User: Which surface of the target is this nanobody modelled to cover? The target is a histone acetyltransferase Rv0428c-like SH3 domain-containing protein from Microbacteriaceae.

Target: MSSAAAAAARFVTEAAIGTRVVVRRTIEGGVTDAVGYLRACGPVDCVVETKRGLVTIVLAEIVAAKEVPPPPAPRAPRHPFAD

Starting nanobody: EVQLLESGGGEVQPGGSLRLSCAASGFTFSDYMMSWYRQAPGKQREWVSTIFRSSITLYAESVKGRFTISRDNAKNTLYLQMSSLRAEDTAVYYCAKAKSKTYIDLDDLGGFYWGQGTLVTVKP

In silico complex, binder last:
């Protein structure tokens, strides 16, 4: 695991619940991004609420992550969640 | 063949407690997110809670602090401990297995396999 990937996983595990993030992870054939609100983080994965739904991301597969600014036209969450 | 068998429903007084169980078979239980949904008469089926394979839990705001979802992967069983029950909690409760291991749209009911449900009645 690269030091950049380790730093990205650490960012996700240390970010406050509700932080808007982009998380880039490996998939078969490349990488993909999940953009949304961090809703939970466990020892081996995290949950990001995207526009389409909840995505579970394995921490070991993260290659980059950062906080992102709020979207230009904020919308109410579809589901109220506990942190 | 995915099978989900709910049990533990019944009648209870307001403020009471019940524990629901869902016996699962036909898939590797520990690999999947599991959810509870409920449906009151004349209403749409609504999300109650989800437990992820890492045991991260999420709850609908209406049940947060009163309900606890849990799982026992050795017994292939999903649980919902309900306390401080209210009349508005009266519904058929459904166990739901997400079809995807990594993605869930809580509003897309076609993304789940379902049990037959267990009725919970909170007396007025």
């Amino acid at each position: 695991m690269s030091s950049a990937a380790a730093a990205a996983a650490r960012f996700v595990t240390e970010a406050a619940i509700g932080t808007r993030v982009v998380v880039r992870r490996t998939i078969e054939g490349g990488v993909t991004d999940a953009v949304g609100y961090l809703r939970a983080c466990g020892p081996v994965d995290c949950v990001v609420e995207t526009k389409r739904g909840l995505v579970t991301i394995v921490l070991a597969e993260i290659v980059a992550a950062k906080e992102v600014p709020p979207p230009p036209a904020p919308r109410a969450p579809r589901h109220p969640f506990a942190d | 063949e995915v099978q989900l068998l709910e049990s533990g429903g019944g009648e209870v007084q307001p403020g009471g407690s019940l524990r629901l169980s869902c016996a699962a078979s036909g898939f590797t239980f520990s690999d999947y997110m599991m959810s509870w949904y409920r449906q009151a008469p004349g209403k749409q089926r609504e999300w109650v809670s989800t437990i992820f394979r890492s045991s991260i839990t999420l709850y609908a705001e209406s049940v947060k602090g009163r309900f606890t979802i849990s799982r026992d992967n050795a017994k292939n069983t999903l649980y919902l401990q309900m306390s401080s029950l209210r009349a508005e909690d009266t519904a058929v409760y459904y166990c739901a297995k997400a079809k995807s291991k990594t993605y869930i749209d809580l509003d897309d009911l076609g993304g789940f396999y379902w049990g037959q449900g267990t009725l919970v009645t909170v007396k007025p």

Model: The site spans strands and loops within target residues R39 to V58, plus the tail from R78 to D83. Numbering is sequential along each chain, not an antibody scheme. All structures and affinity changes here are computed, not measured. Each candidate modifies the baseline, the best design so far.

User: What do Y103L, I104W and L106Q do in CDR3?

Model: Predicted affinity decreases. Neither this candidate nor the starting nanobody is placed reliably on the target, so contacts cannot explain why.

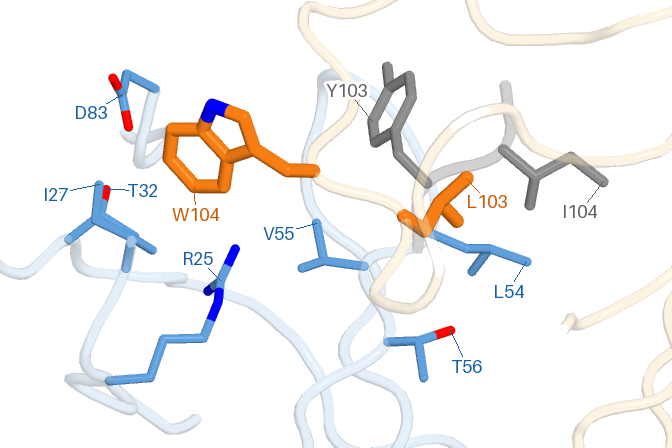
Y103L and I104W, with old side chains gray, new ones orange, and target residues including L54, V55 and T56 blue. In every panel, a dashed line is a polar contact in that particular model; a bond that most other predictions lack is treated as absent in the text.

User: And R53F in CDR2, with I104R and D107L?

Model: Predicted affinity is lower than the baseline's. Charges change in both loops, but the binding geometry remains uncertain.

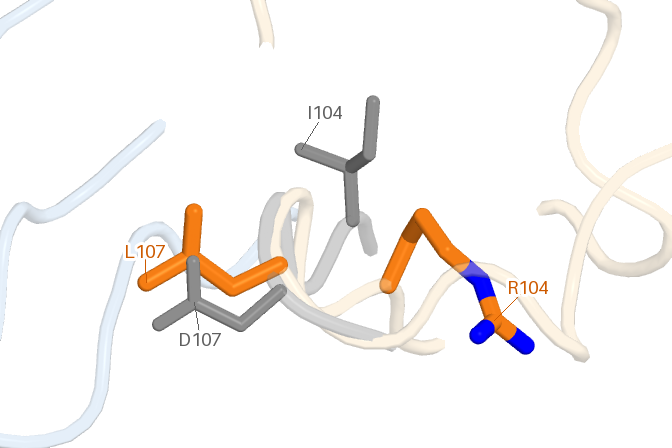
I104R and D107L, with the old binder laid onto the new pose.

User: What about I104V alone?

Model: It gives a predicted loss. Valine is one carbon smaller, but no dependable structure shows why that matters.

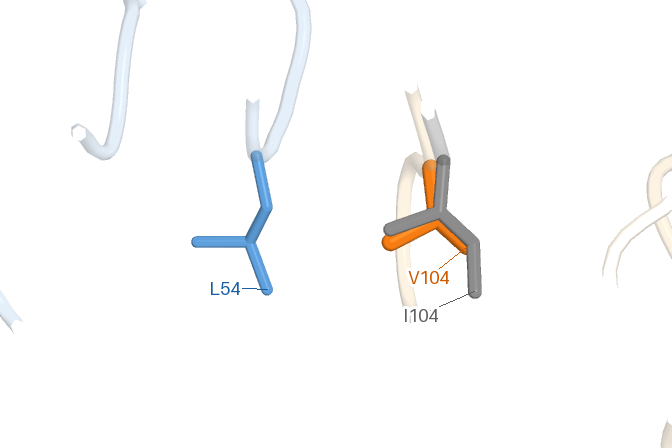
I104V beside target L54.

User: How do R53N, L58F and D107P fare?

Model: Predicted affinity decreases, again without a trustworthy pose to interpret. The starting sequence remains the baseline.

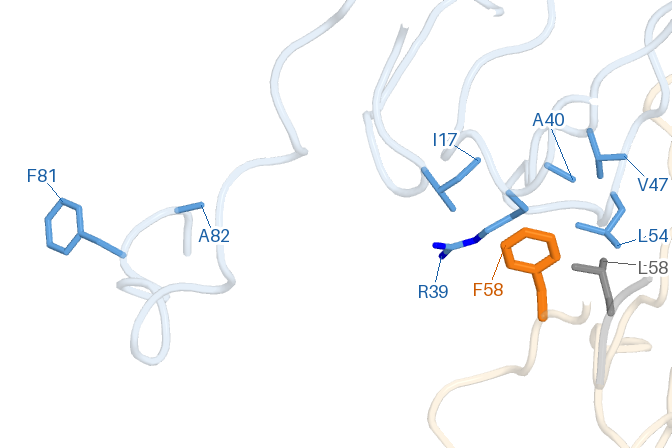
L58F among target residues including V47, L54 and F81.

User: What does S54Y do in CDR2?

Model: It brings a large predicted gain and enters the baseline. The nanobody now has a well-defined pose, with its Y54 against target V44 and D45. The broad ring plausibly covers this edge of the site better than a small serine can.

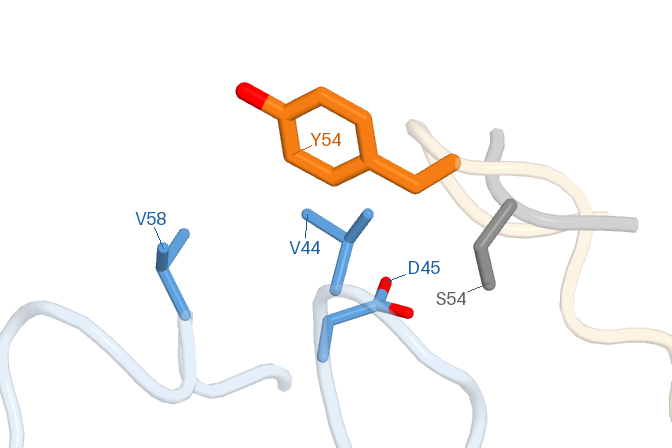
S54Y near target V44, D45 and V58.

User: What about M33A, Y54S and G111S?

Model: Predicted affinity is far lower. Binder S54 hydrogen-bonds to target D45 in place of the ring's packing, and shortening M33 in CDR1 removes its contact with target T56. Binder position 111 has no lasting contact either way. Elsewhere, binder T102 loses its backbone bond to target T56, and binder F52 shifts from target T56 to L54. This suggests a rearranged interface, though no single substitution can be blamed.

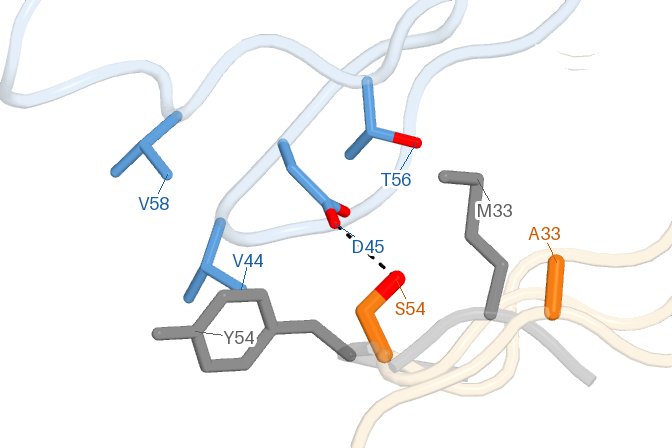
Y54S and M33A with target V44, D45, T56 and V58.

User: And M33L, I56R and L58I?

Model: The predicted loss is large, and the pose becomes uncertain. In the baseline, CDR2's I56 nestles against target A40, C41, G42, D45, C46 and V47, while binder L58 only grazes the surface. A long, charged arginine may suit that mostly nonpolar patch poorly, but its effect is not isolated.

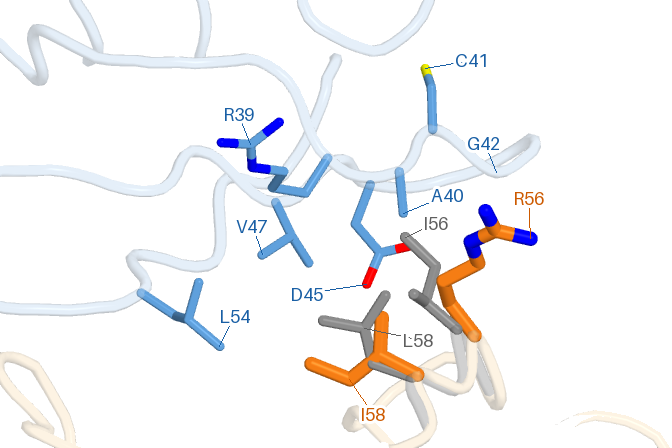
I56R and L58I laid onto the earlier pose, near target residues including A40, C41 and V47.

User: What happens with Y54G, S100D and Y103L?

Model: Predicted affinity is essentially unchanged, so the baseline stays. Binder G54 trades ring packing for a backbone hydrogen bond to target D45. Binder L103 still lies against target R52 and G53, without tyrosine's hydrogen bond to the R52 backbone. Binder position 100 remains unengaged, while T102 adds packing against target T56. These changes may offset one another, so the binder's Y54 is not indispensable.

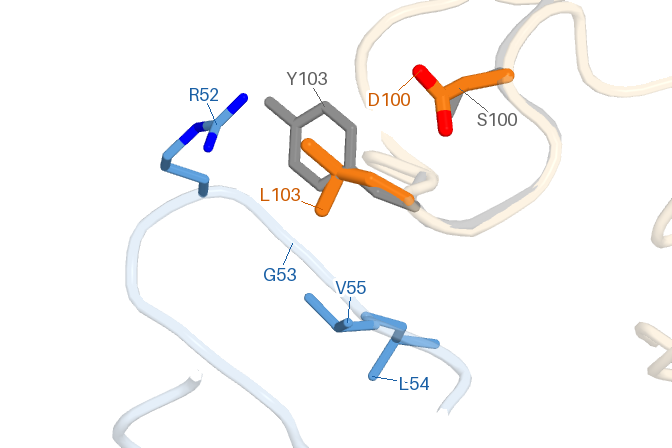
Y103L and S100D with target R52, G53, L54 and V55.

User: How about F52W in CDR2?

Model: Predicted affinity decreases sharply. Binder F52 rests against target V47 and T56, whereas tryptophan leaves no reliable placement. The larger ring probably does not fit there.

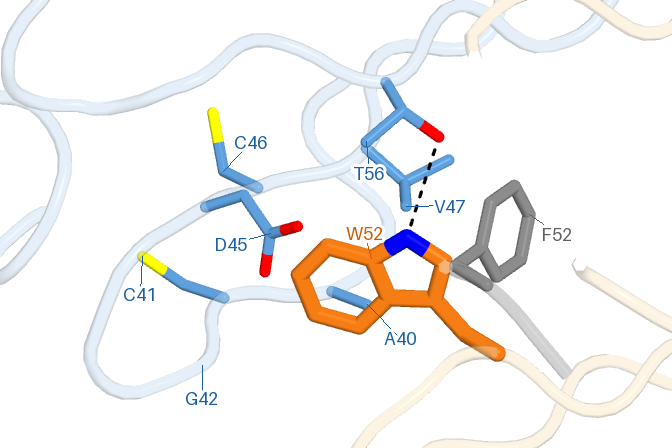
F52W near target residues including V47 and T56.

User: And Y103D?

Model: Predicted affinity holds about level, and the substitution is not kept. Aspartate touches target V55 instead of R52 and G53, and binder M33 loses contact with target T56. This CDR3 position appears to accept quite different chemistry.

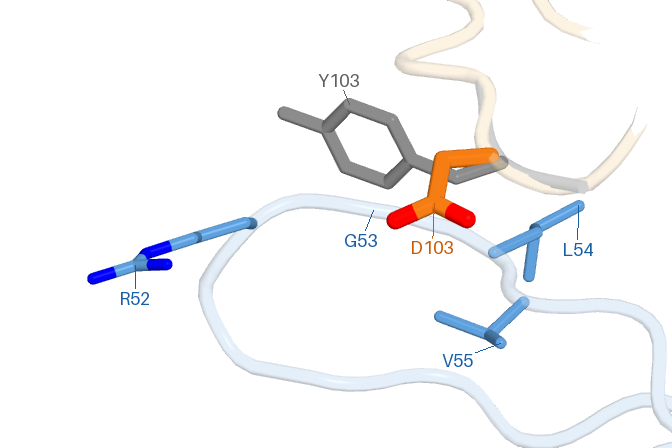
Y103D with target R52, G53, L54 and V55.

User: What comes of Y54G, T102G and I104V?

Model: A large predicted loss follows, with no settled pose. In the baseline, binder T102 and I104 pair backbone to backbone with target T56 and L54, like neighbouring strands. Glycine can make such bonds, but its flexibility at 102 may destabilize the pairing. The other substitutions could also contribute.

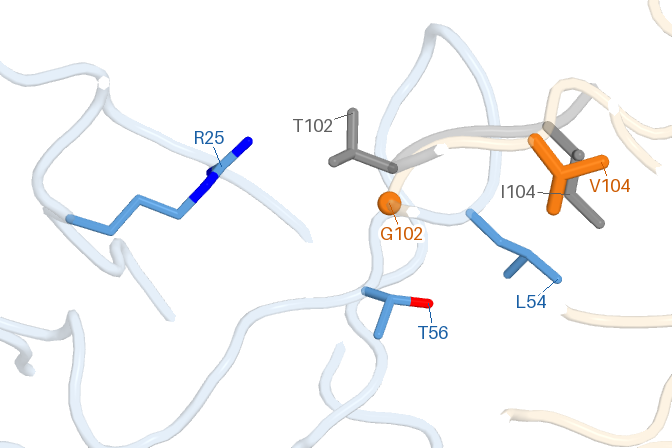
I104V and T102G with target R25, L54 and T56.

User: And Y54G, S55G and I104V?

Model: Predicted affinity is much lower. Binder V104 preserves the backbone bond and packing with target L54, and binder G54 bonds to target D45 through its backbone. Binder position 55 stays unengaged, and M33 loses target T56. Adjacent glycines might loosen CDR2 too much, though the contacts do not establish that.

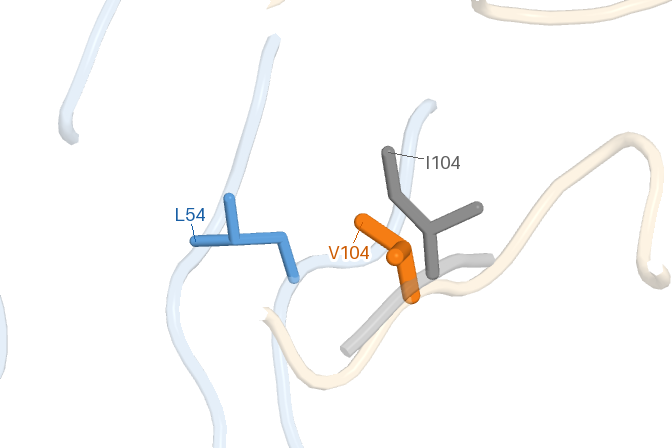
I104V next to target L54.

User: What does Y54H do?

Model: Predicted affinity decreases. Histidine meets target V44 and D45 just as tyrosine does, so the contacts leave the difference unexplained. Its smaller, more polar ring may pack less favorably.

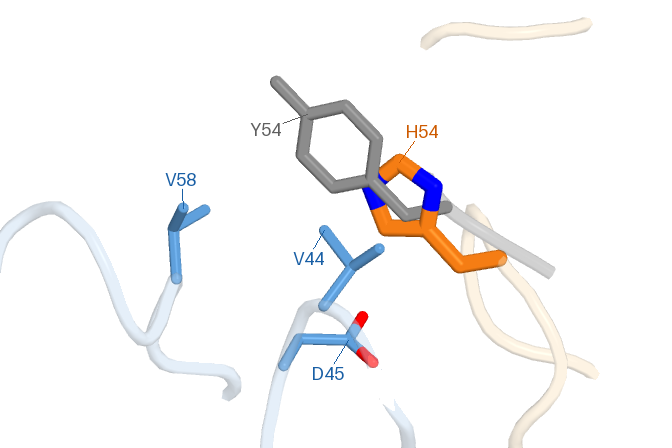
Y54H near target V44, D45 and V58.

User: How do S55G, I104V and L109P fare?

Model: Predicted affinity increases, and all three join the baseline. Binder V104 keeps isoleucine's interactions with target L54, binder positions 55 and 109 have no persistent contacts before or after, and M33 loses target T56. No new contact explains the gain, though proline might favorably restrict CDR3. The earlier candidate combining S55G and I104V has Y54G instead of L109P and does far worse, so context matters.

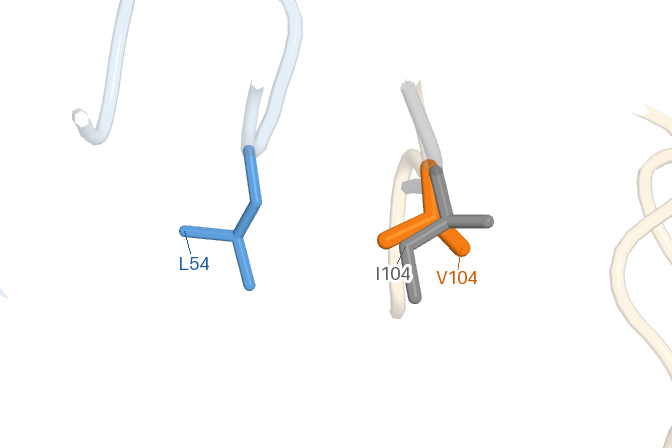
I104V alongside target L54.

User: What about Y59A, K101G and V104T?

Model: Predicted affinity decreases steeply, and the placement becomes unreliable. In the baseline, binder Y59 shares a backbone hydrogen bond with target A82, binder K101 brushes target T56, and binder V104 bonds and packs with target L54. Polar threonine may suit that leucine less well, or the other substitutions may unsettle the loops.

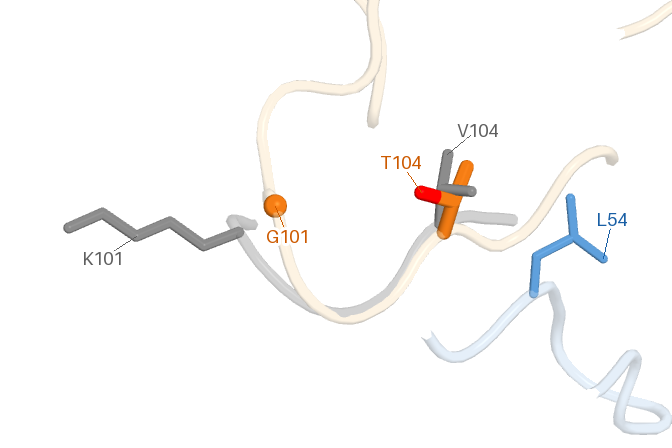
V104T and K101G with target L54.

User: And I56L?

Model: It produces a large predicted loss. Leucine still reaches target A40, C41 and G42 but loses D45, C46 and V47. The two side chains are the same size, so isoleucine's branching nearer the backbone probably fits this patch better.

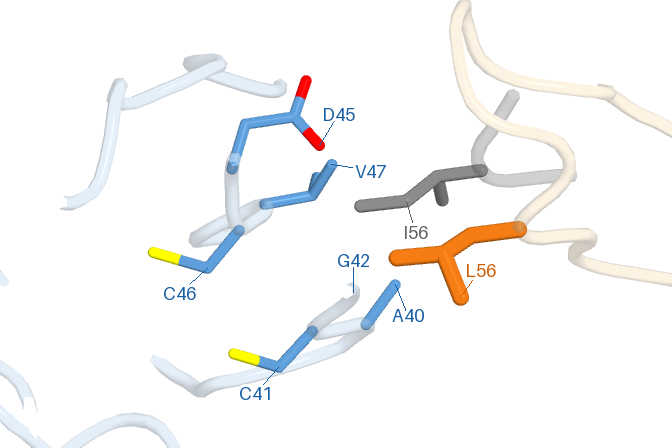
I56L with target A40, C41, G42, D45, C46 and V47.

User: Which design is best overall?

Model: The one carrying S54Y, S55G, I104V and L109P, which has a confidently modelled interface and far higher predicted affinity than the start.

Final nanobody: EVQLLESGGGEVQPGGSLRLSCAASGFTFSDYMMSWYRQAPGKQREWVSTIFRYGITLYAESVKGRFTISRDNAKNTLYLQMSSLRAEDTAVYYCAKAKSKTYVDLDDPGGFYWGQGTLVTVKP

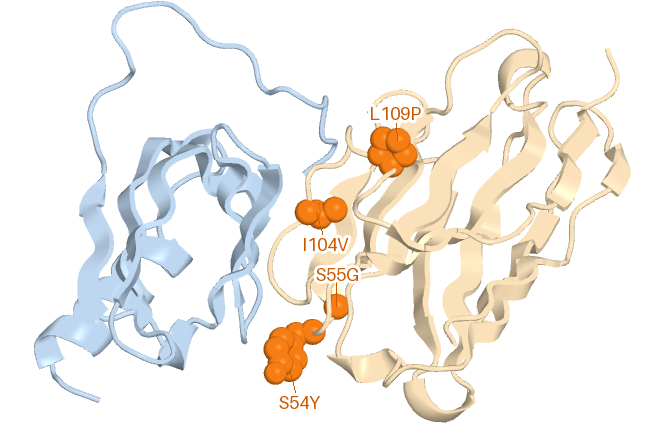
The final complex, with the target pale blue, the binder pale orange, and side chains differing from the start as orange spheres.

User: What does this target want from a binder?

Model: The predictions favor a closely fitted CDR2: phenylalanine at 52 against target V47 and T56, tyrosine at 54 against target V44 and D45, and isoleucine at 56 on the target patch from A40 to V47. Single substitutions support each choice.

They also favor CDR3 backbone pairing from 102 and 104 to target T56 and L54, with valine or isoleucine at 104 and more freedom at 103. In the final model, binder D105 and D107 form salt bridges with target R78, while binder W47, L58 and L106 meet target F81. That suggests acidic and hydrophobic partners for the tail, though no candidate isolates them.

The predictions argue against tryptophan at binder position 52, histidine at 54 and leucine at 56. With less certainty, because these come in combinations, they also disfavor arginine at 56, threonine at 104, and glycine at 101, at 102, or at both 54 and 55.